The target is 6-carboxy-5,6,7,8-tetrahydropterin synthase from unclassified Planctomycetota.

Target sequence: MPEPIVEIAHSEEFSASHRLHDPALSDEENRALYGLCNNPNGHGHNYELEVFVRGPVPASGMVMNLTDLMRLMREELLPRLDHKHLNHDVPFLEGIIPTAENIALAIWKELEEPIASFGEARLSRIRLRESRGNWVEVQAGPSTPTA

Starting nanobody, numbered sequentially along the chain: QVQLVESGGGLVQAGGSLRLSCAASGRTSYLSIRGWFRQAPGKEREIVGAIHWYAGTTYYADSVRGRVTISRDYAQNTVYLQMNSLKPEDTAVYYCAAARSRNAGNYDFSGPDTYWGQGTQVTVSS

Co-folded model of the target and the binder:
């Protein structure tokens, strides 16, 4: 049998506001497309971000040191997202309509190389939850762009 | 367009201290190692030390071990070189570098994804 694949995860929360608005569309087209999410003053969510990393289990017994993953998320990533307006305050989202899908894809691009720099472990998937009932998941695969 | 800008160089007396800064800008998240190099007149450029940007682990050349410390500030995208107990032999142009590494503890700045600053002069008078 092939060796089992081990996946580790760390989860963090952040609060952010956003507006779903496409500048290429008229105001009427935007309201029809995005509905209440097009409110010009924005709206917000308490996001839960789960980051999953997989790889071999080396002599140390760790796929990746979870303290390193936690520090990367708390010290490098989250300060750029937490208590921000995603349309205006987050440089790596500039020019991106901040849907949950696009936010998750942008976070993927921000985390992929930093995680890979620790060794053989690789970013496996990201889950971004914007409400109790709504989440998106990005997974590694042939169709997923790499940075 | 990654840009690295050194500052903090100057003239210092032997036994003194100096702190160099290297601020990075542009898309730098894949540049997981940062380093300090120096080149004295008539000599080849040599590594002083390096840091893994995310892990915080450091490497120091034997010639400076115990006298230098490398640190980083995520928010300012800046790496520092603190030099103490300076000697005239430390006189050189100091360069910062940033590079990609896929191996914690590997400080190889010879690859195609390596960027260099313009350098800052450090002069240690006897």
């Amino acid at each position: 049998m092939p060796e089992p694949i081990v996946e580790i995860a760390h989860s963090e929360e952040f609060s952010a506001s956003h507006r779903l608005h496409d500048p290429a569309l008229s105001d009427e087209e935007n309201r029809a497309l995005y509905g209440l999410c097009n409110n010009p003053n924005g709206h917000g969510h308490n996001y839960e971000l789960e980051v999953f990393v997989r790889g071999p289990v080396p002599a140390s017994g760790m796929v990746m040191n979870l303290t390193d993953l936690m520090r990367l998320m708390r010290e490098e990533l989250l300060p750029r997202l937490d208590h921000k307006h995603l349309n205006h305050d987050v440089p790596f989202l500039e020019g991106i309509i901040p849907t949950a899908e696009n936010i998750a894809l942008a976070i993927w691009k921000e985390l992929e190389e930093p995680i890979a720099s620790f060794g053989e472990a690789r970013l496996s998937r990201i889950r971004l939850r914007e409400s109790r009932g709504n989440w998106v998941e990005v997974q590694a695969g042939p169709s997923t762009p790499t940075a | 367009q990654v840009q690295l800008v050194e500052s903090g160089g100057g003239l210092v007396q032997a036994g003194g201290s100096l702190r160099l800064s290297c601020a990075a800008s542009g898309r730098t998240s894949y540049l997981s190692i940062r380093g300090w190099f120096r080149q004295a007149p008539g000599k080849e450029r040599e590594i002083v030390g390096a840091i893994h940007w995310y892990a915080g682990t450091t490497y120091y050349a034997d010639s400076v071990r115990g006298r230098v410390t490398i640190s980083r500030d995520y928010a300012q995208n800046t790496v520092y070189l603190q030099m103490n107990s300076l000697k005239p032999e430390d006189t050189a142009v100091y360069y910062c570098a940033a590079a990609r590494s896929r191996n914690a503890g590997n400080y190889d700045f010879s690859g195609p994804d390596t960027y260099w600053g313009q350098g800052t002069q450090v002069t240690v008078s006897s």

All structures and binding effects are computed rather than measured, and may be mistaken.

## Step 1: R102->M

The swap under evaluation is R102->M, and the result is a looser predicted binder than the starting design, which remains the running best. Binder R102 forms a salt bridge with target E113 and rests against A116, whereas the variant has no reliable pose. Losing that charge pair may outweigh any relief of repulsion from target R122.

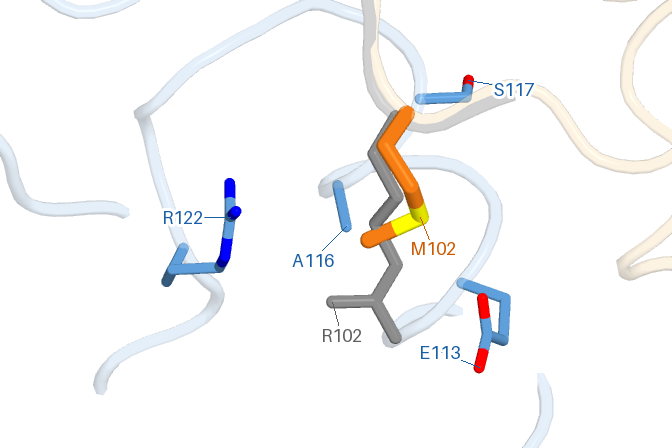
R102->M beside target E113, A116, S117 and R122, with the old side chain gray, the new one orange and target residues blue. Throughout, dashed lines are the polar contacts of just the one model drawn; a bond that most other predictions lack is treated as absent in the text.

## Step 2: S29->N/Y30->S/S101->A

With S29->N/Y30->S/S101->A, predicted binding improves, and all three swaps are carried forward. Binder N29 adds a glancing contact with target K109, S30 lies against target E113 as tyrosine did, and position 101 still only grazes target S117. Binder R102 loses both its salt bridge and its proximity to target R122. No single swap can be credited.

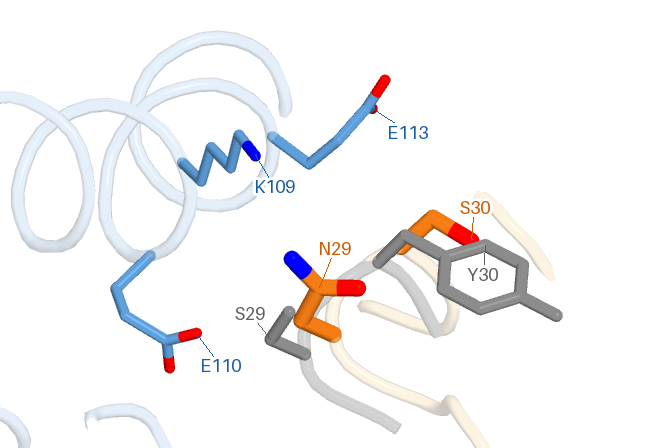
S29->N/Y30->S beside target K109, E110 and E113.

## Step 3: Y54->F/R100->L/A101->W

Prediction places Y54->F/R100->L/A101->W far below the running best, with no dependable pose. Leucine cannot reproduce the salt bridge from binder R100 to target E113, although the lost hydroxyl at 54 or the added bulk at 101 could also contribute.

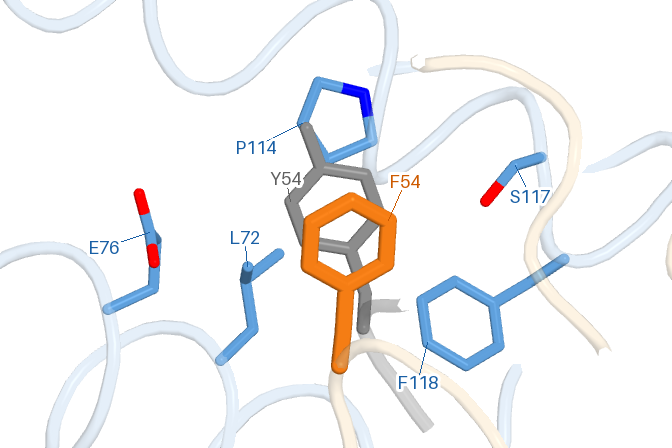
Y54->F beside target L72, E76, P114 and F118.

## Step 4: N29->Y

Carrying N29->Y, the binder forms a far weaker predicted interaction than the running best. Its N29 skims target K109, E110, E113 and P114. An aromatic ring may not fit so close to this helix, but the variant's placement is uncertain.

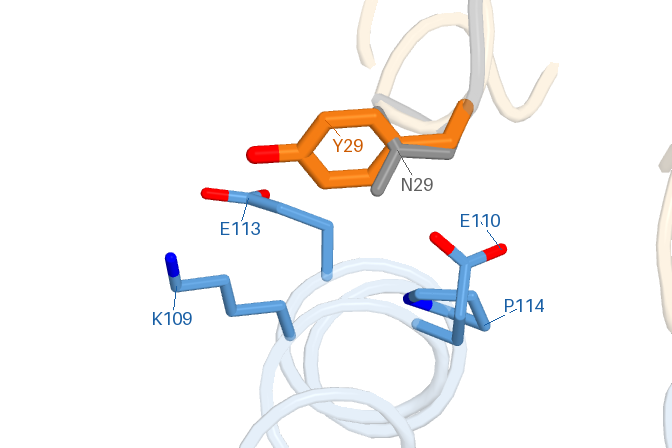
N29->Y, laid onto the earlier pose, beside target K109, E110, E113 and P114.

## Step 5: S30->D/S32->T/R100->K

Here S30->D/S32->T/R100->K is evaluated, giving a much looser predicted binder. Binder D30 and K100 keep the packing and salt bridge with target E113, and T32 settles against target S117, while binder Y74 loses contact with target E76. These modest changes do not explain so large a drop, though D30 may repel E113.

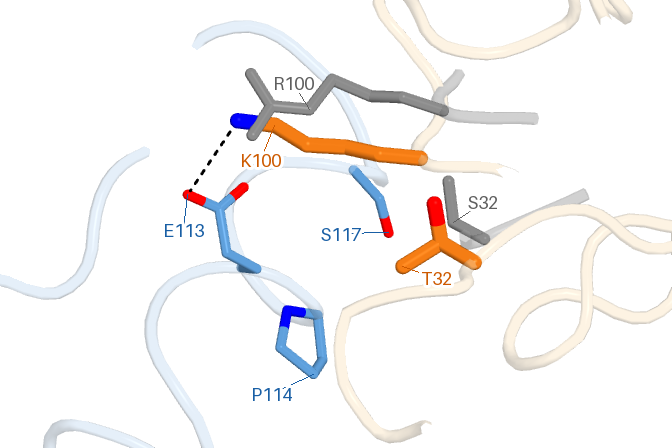
S32->T/R100->K beside target E113, P114 and S117.

## Step 6: N29->S/Y54->R/A55->S

With N29->S/Y54->R/A55->S, modelled binding weakens sharply, and no clear pose emerges. In the running best, Y54 lies across target L72, E76, P114 and F118, and A55 also meets F118. More polar side chains probably suit this largely hydrophobic patch poorly, although the reversion at 29 may share the cost.

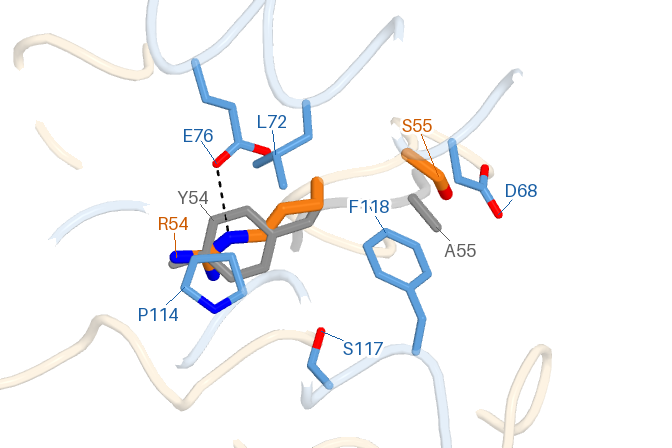
Y54->R/A55->S beside target L72, E76, P114 and F118.

## Step 7: A104->T

Computed scoring places A104->T above the running best, and the swap is retained. Binder A104 only brushes target F118 and G119, whereas threonine packs against F118, even as binder H52 loses its contact with that ring. The short, branched side chain plausibly fills space that alanine leaves open.

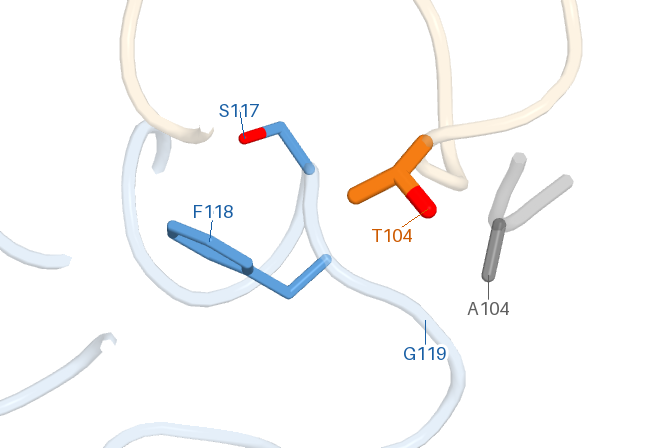
A104->T beside target S117, F118 and G119.

## Step 8: S30->W/S32->T/R100->T

Carrying S30->W/S32->T/R100->T, the binder is expected to interact far more weakly than the running best. Its W30 still rests on target E113 and T32 gains packing on target S117, but T100 makes no lasting contact. The lost salt bridge to E113 is a likely cause, though it is not isolated here.

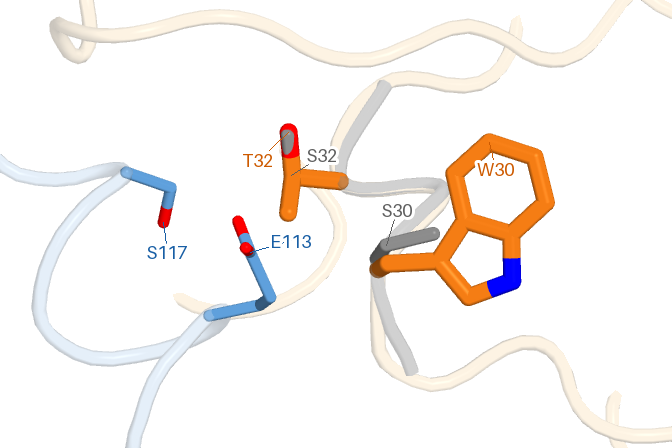
S30->W/S32->T beside target E113 and S117.

## Step 9: Y54->K/A55->W/N103->R

Evaluation of Y54->K/A55->W/N103->R yields a far looser predicted binder that cannot be placed with confidence. Lysine removes the ring covering the target's hydrophobic patch, tryptophan may crowd target F118, and arginine might disturb the backbone hydrogen bond between binder N103 and target S117.

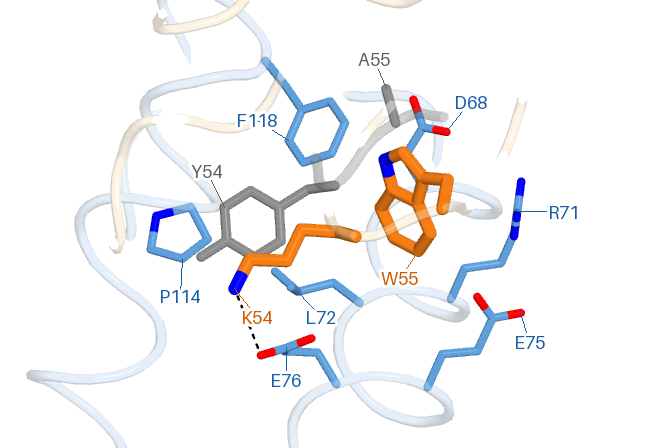
Y54->K/A55->W beside target residues including L72, E76, P114 and F118.

## Step 10: Y54->E

With Y54->E, predicted binding weakens greatly, leaving no trustworthy pose. This lone swap points to the importance of binder Y54. Glutamate presumably covers target L72, P114 and F118 poorly and brings a like charge toward target E76.

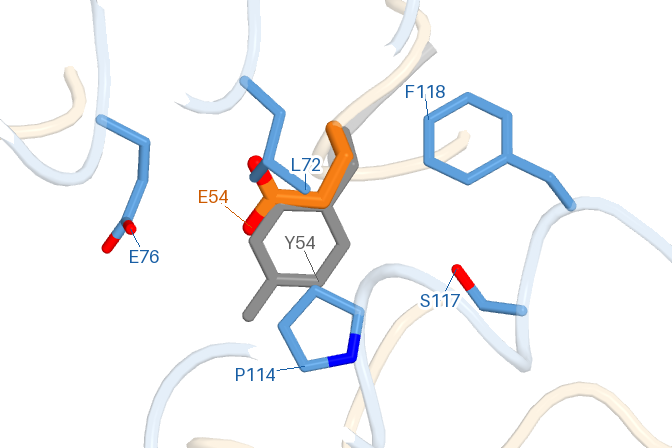
Y54->E, laid onto the earlier pose, beside target L72, E76, P114 and F118.

## Step 11: T104->Q

Modelling places T104->Q below the running best. Threonine's packing on target F118 gives way to faint contacts with D68, S117 and F118, and binder N29 loses a hydrogen bond to the backbone of target E110. A long, flexible amide seems to fit the ring less well than a compact branch.

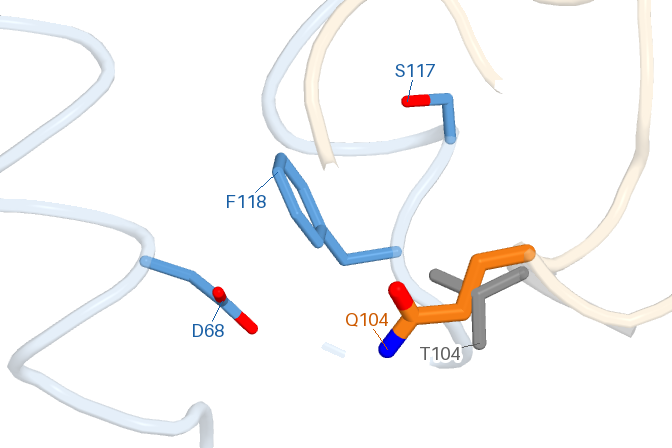
T104->Q beside target D68, S117 and F118.

## Step 12: S32->A/T104->P/Y107->W

Carrying S32->A/T104->P/Y107->W, the binder forms a weaker computed interaction than the running best. Its position 32 remains marginal at target S117, and 107 has no stable contact before or after. Proline at 104 merely grazes target F118 and G119, making lost packing a plausible explanation.

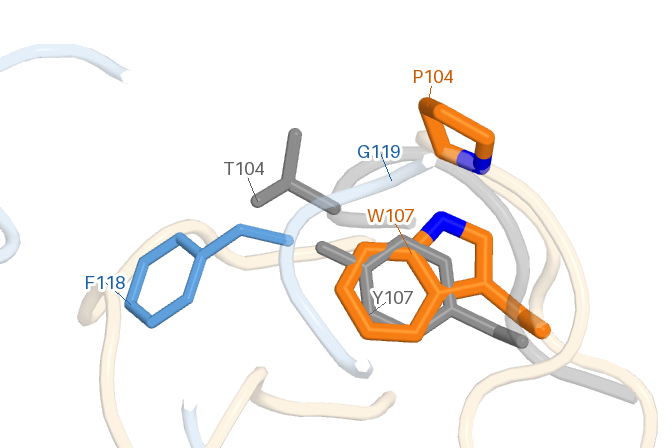
T104->P/Y107->W with target F118 and G119, the old binder laid onto the new pose.

## Step 13: S32->G/A101->P/R102->Y

The swaps evaluated are S32->G/A101->P/R102->Y, and the resulting binder is predicted to be much looser. Its P101 packs against target S117, but Y102 lacks arginine's backbone hydrogen bond to target G119, and the pose shifts. Binder R27 moves its salt bridge from target E110 to E113, and both R27 and N29 lose hydrogen bonds to the backbone of target K109. New packing by binder H52 and Y54 apparently does not compensate.

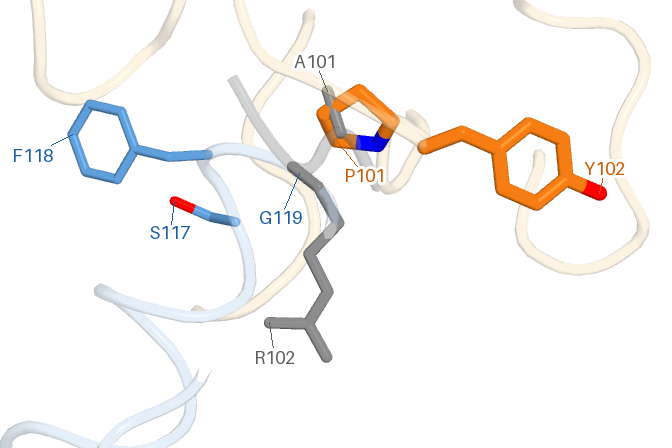
A101->P/R102->Y with target S117, F118 and G119, the old binder laid onto the new pose.

## Step 14: A55->G

With A55->G, expected binding falls steeply. The methyl group of binder A55 sits against target F118, which glycine scarcely reaches, and binder N29 loses its hydrogen bond to target E110. Both the missing methyl and a more flexible CDR2 loop could matter.

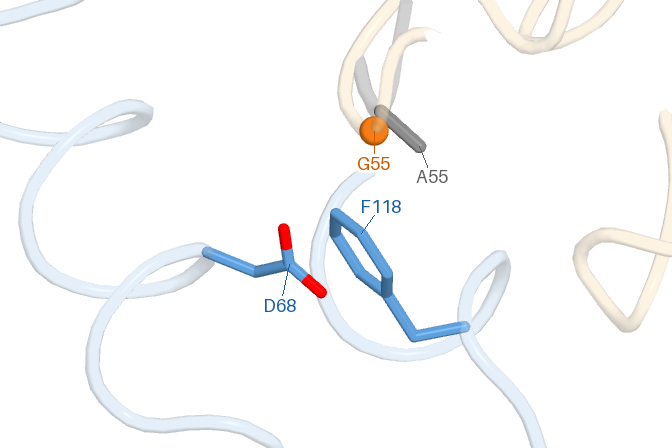
A55->G beside target D68 and F118.

## Step 15: H52->S/R100->N/A101->Q

Prediction puts H52->S/R100->N/A101->Q far below the running best, without a settled pose. Binder H52 hydrogen-bonds to the backbone and side chain of target S117, which serine may be too short to reach. Neutral N100 also cannot form a salt bridge with target E113, and neither effect is separable from that of Q101.

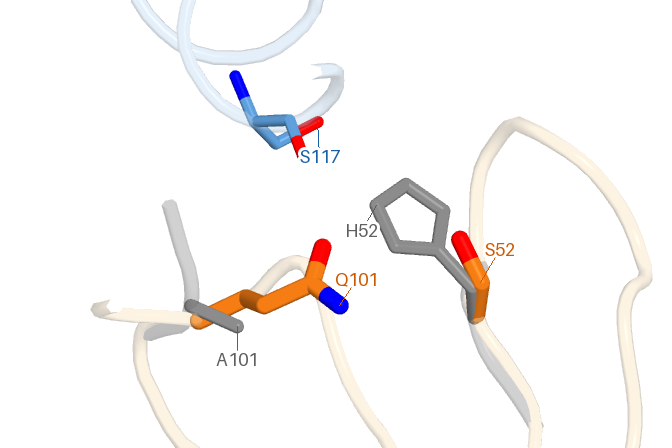
H52->S/A101->Q, laid onto the earlier pose, beside target S117.

## Step 16: R100->Y

Carrying R100->Y, the binder forms a far weaker modelled interaction than the running best. The salt bridge to target E113 is replaced by light contacts with E113, A116 and S117. This isolated swap suggests that aromatic bulk cannot substitute for arginine's charge.

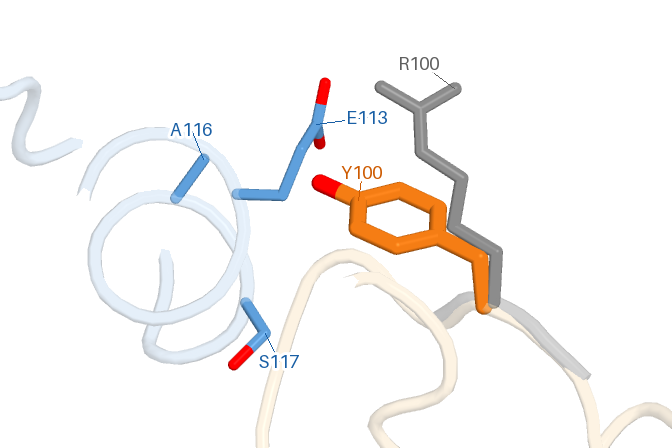
R100->Y beside target E113, A116 and S117.

## Step 17: Y54->N

Under evaluation is Y54->N, which gives a much looser predicted binder. Asparagine keeps contact with target P114 and F118 and gains a hydrogen bond to S117, but no longer packs against L72 or E76. Binder N29 also loses its bond to target E110. The new polar contact seems a poor exchange for the ring's reach.

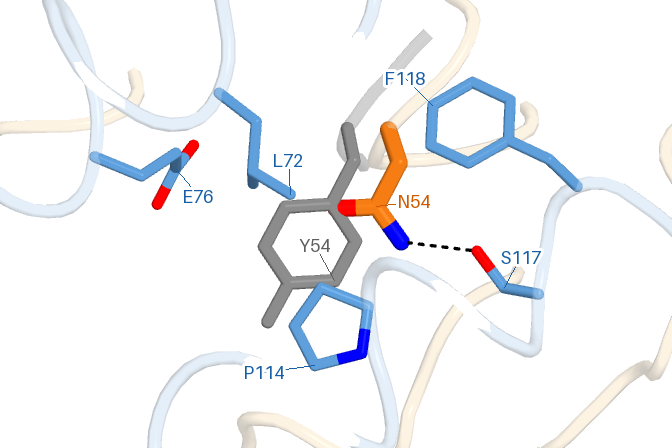
Y54->N beside target L72, E76, P114, S117 and F118.

## Step 18: N29->I/A55->D/N103->T

With N29->I/A55->D/N103->T, predicted binding weakens severely, and the pose is unresolved. The isoleucine side chain cannot make the hydrogen bonds from binder N29 to the backbone of target K109 and E110, and aspartate would put a charge beside target F118. Either could contribute, as could the swap at 103.

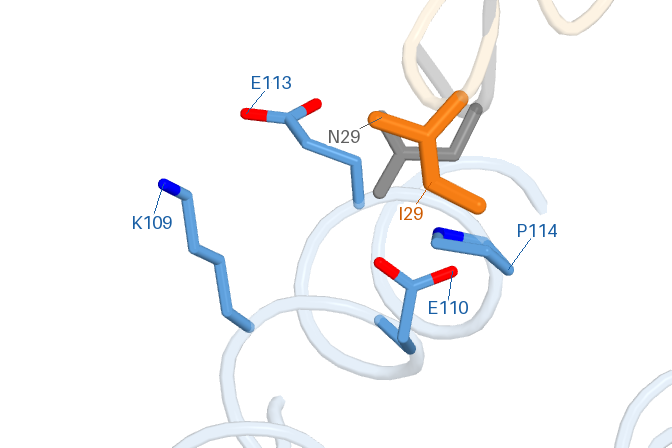
N29->I, laid onto the earlier pose, beside target K109, E110, E113 and P114.

## What the target favors

The best design overall carries S29->N/Y30->S/S101->A/A104->T, has a confidently modelled interface and is predicted to bind far better than the start.

Its sequence: QVQLVESGGGLVQAGGSLRLSCAASGRTNSLSIRGWFRQAPGKEREIVGAIHWYAGTTYYADSVRGRVTISRDYAQNTVYLQMNSLKPEDTAVYYCAAARARNTGNYDFSGPDTYWGQGTQVTVSS

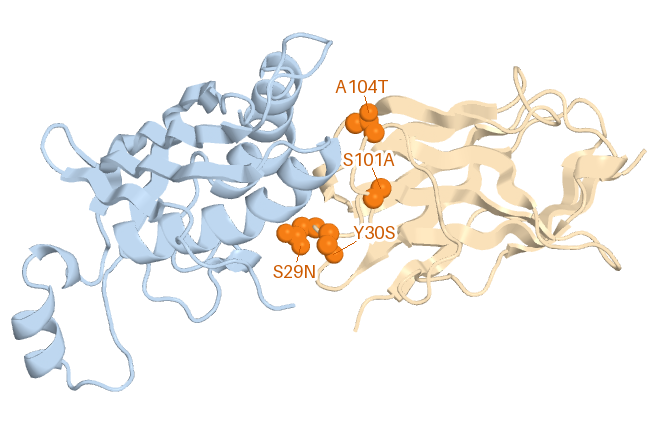
The final complex, with the target pale blue, the binder pale orange and side chains that differ from the start as orange spheres.

The predictions favor a binder that covers the hydrophobic patch around target F118, using tyrosine at 54 to span L72, E76, P114 and F118, alanine at 55 and a compact threonine at 104. They also favor arginine at binder position 100, paired with target E113. Every variant lacking it fares far worse, although lysine is tried only alongside other swaps.

Polar contacts surround this core. Binder R27 and N29 engage target K109 and E110, binder H52 and the N103 backbone bond to target S117, and the backbone of binder R102 bonds to target G119. Framework Y74, never varied, rests on target E75 and E76.

In the binder, the predictions argue against charged or small polar residues at 54, glycine at 55, tyrosine at 29 or 100, methionine at 102 and glutamine at 104.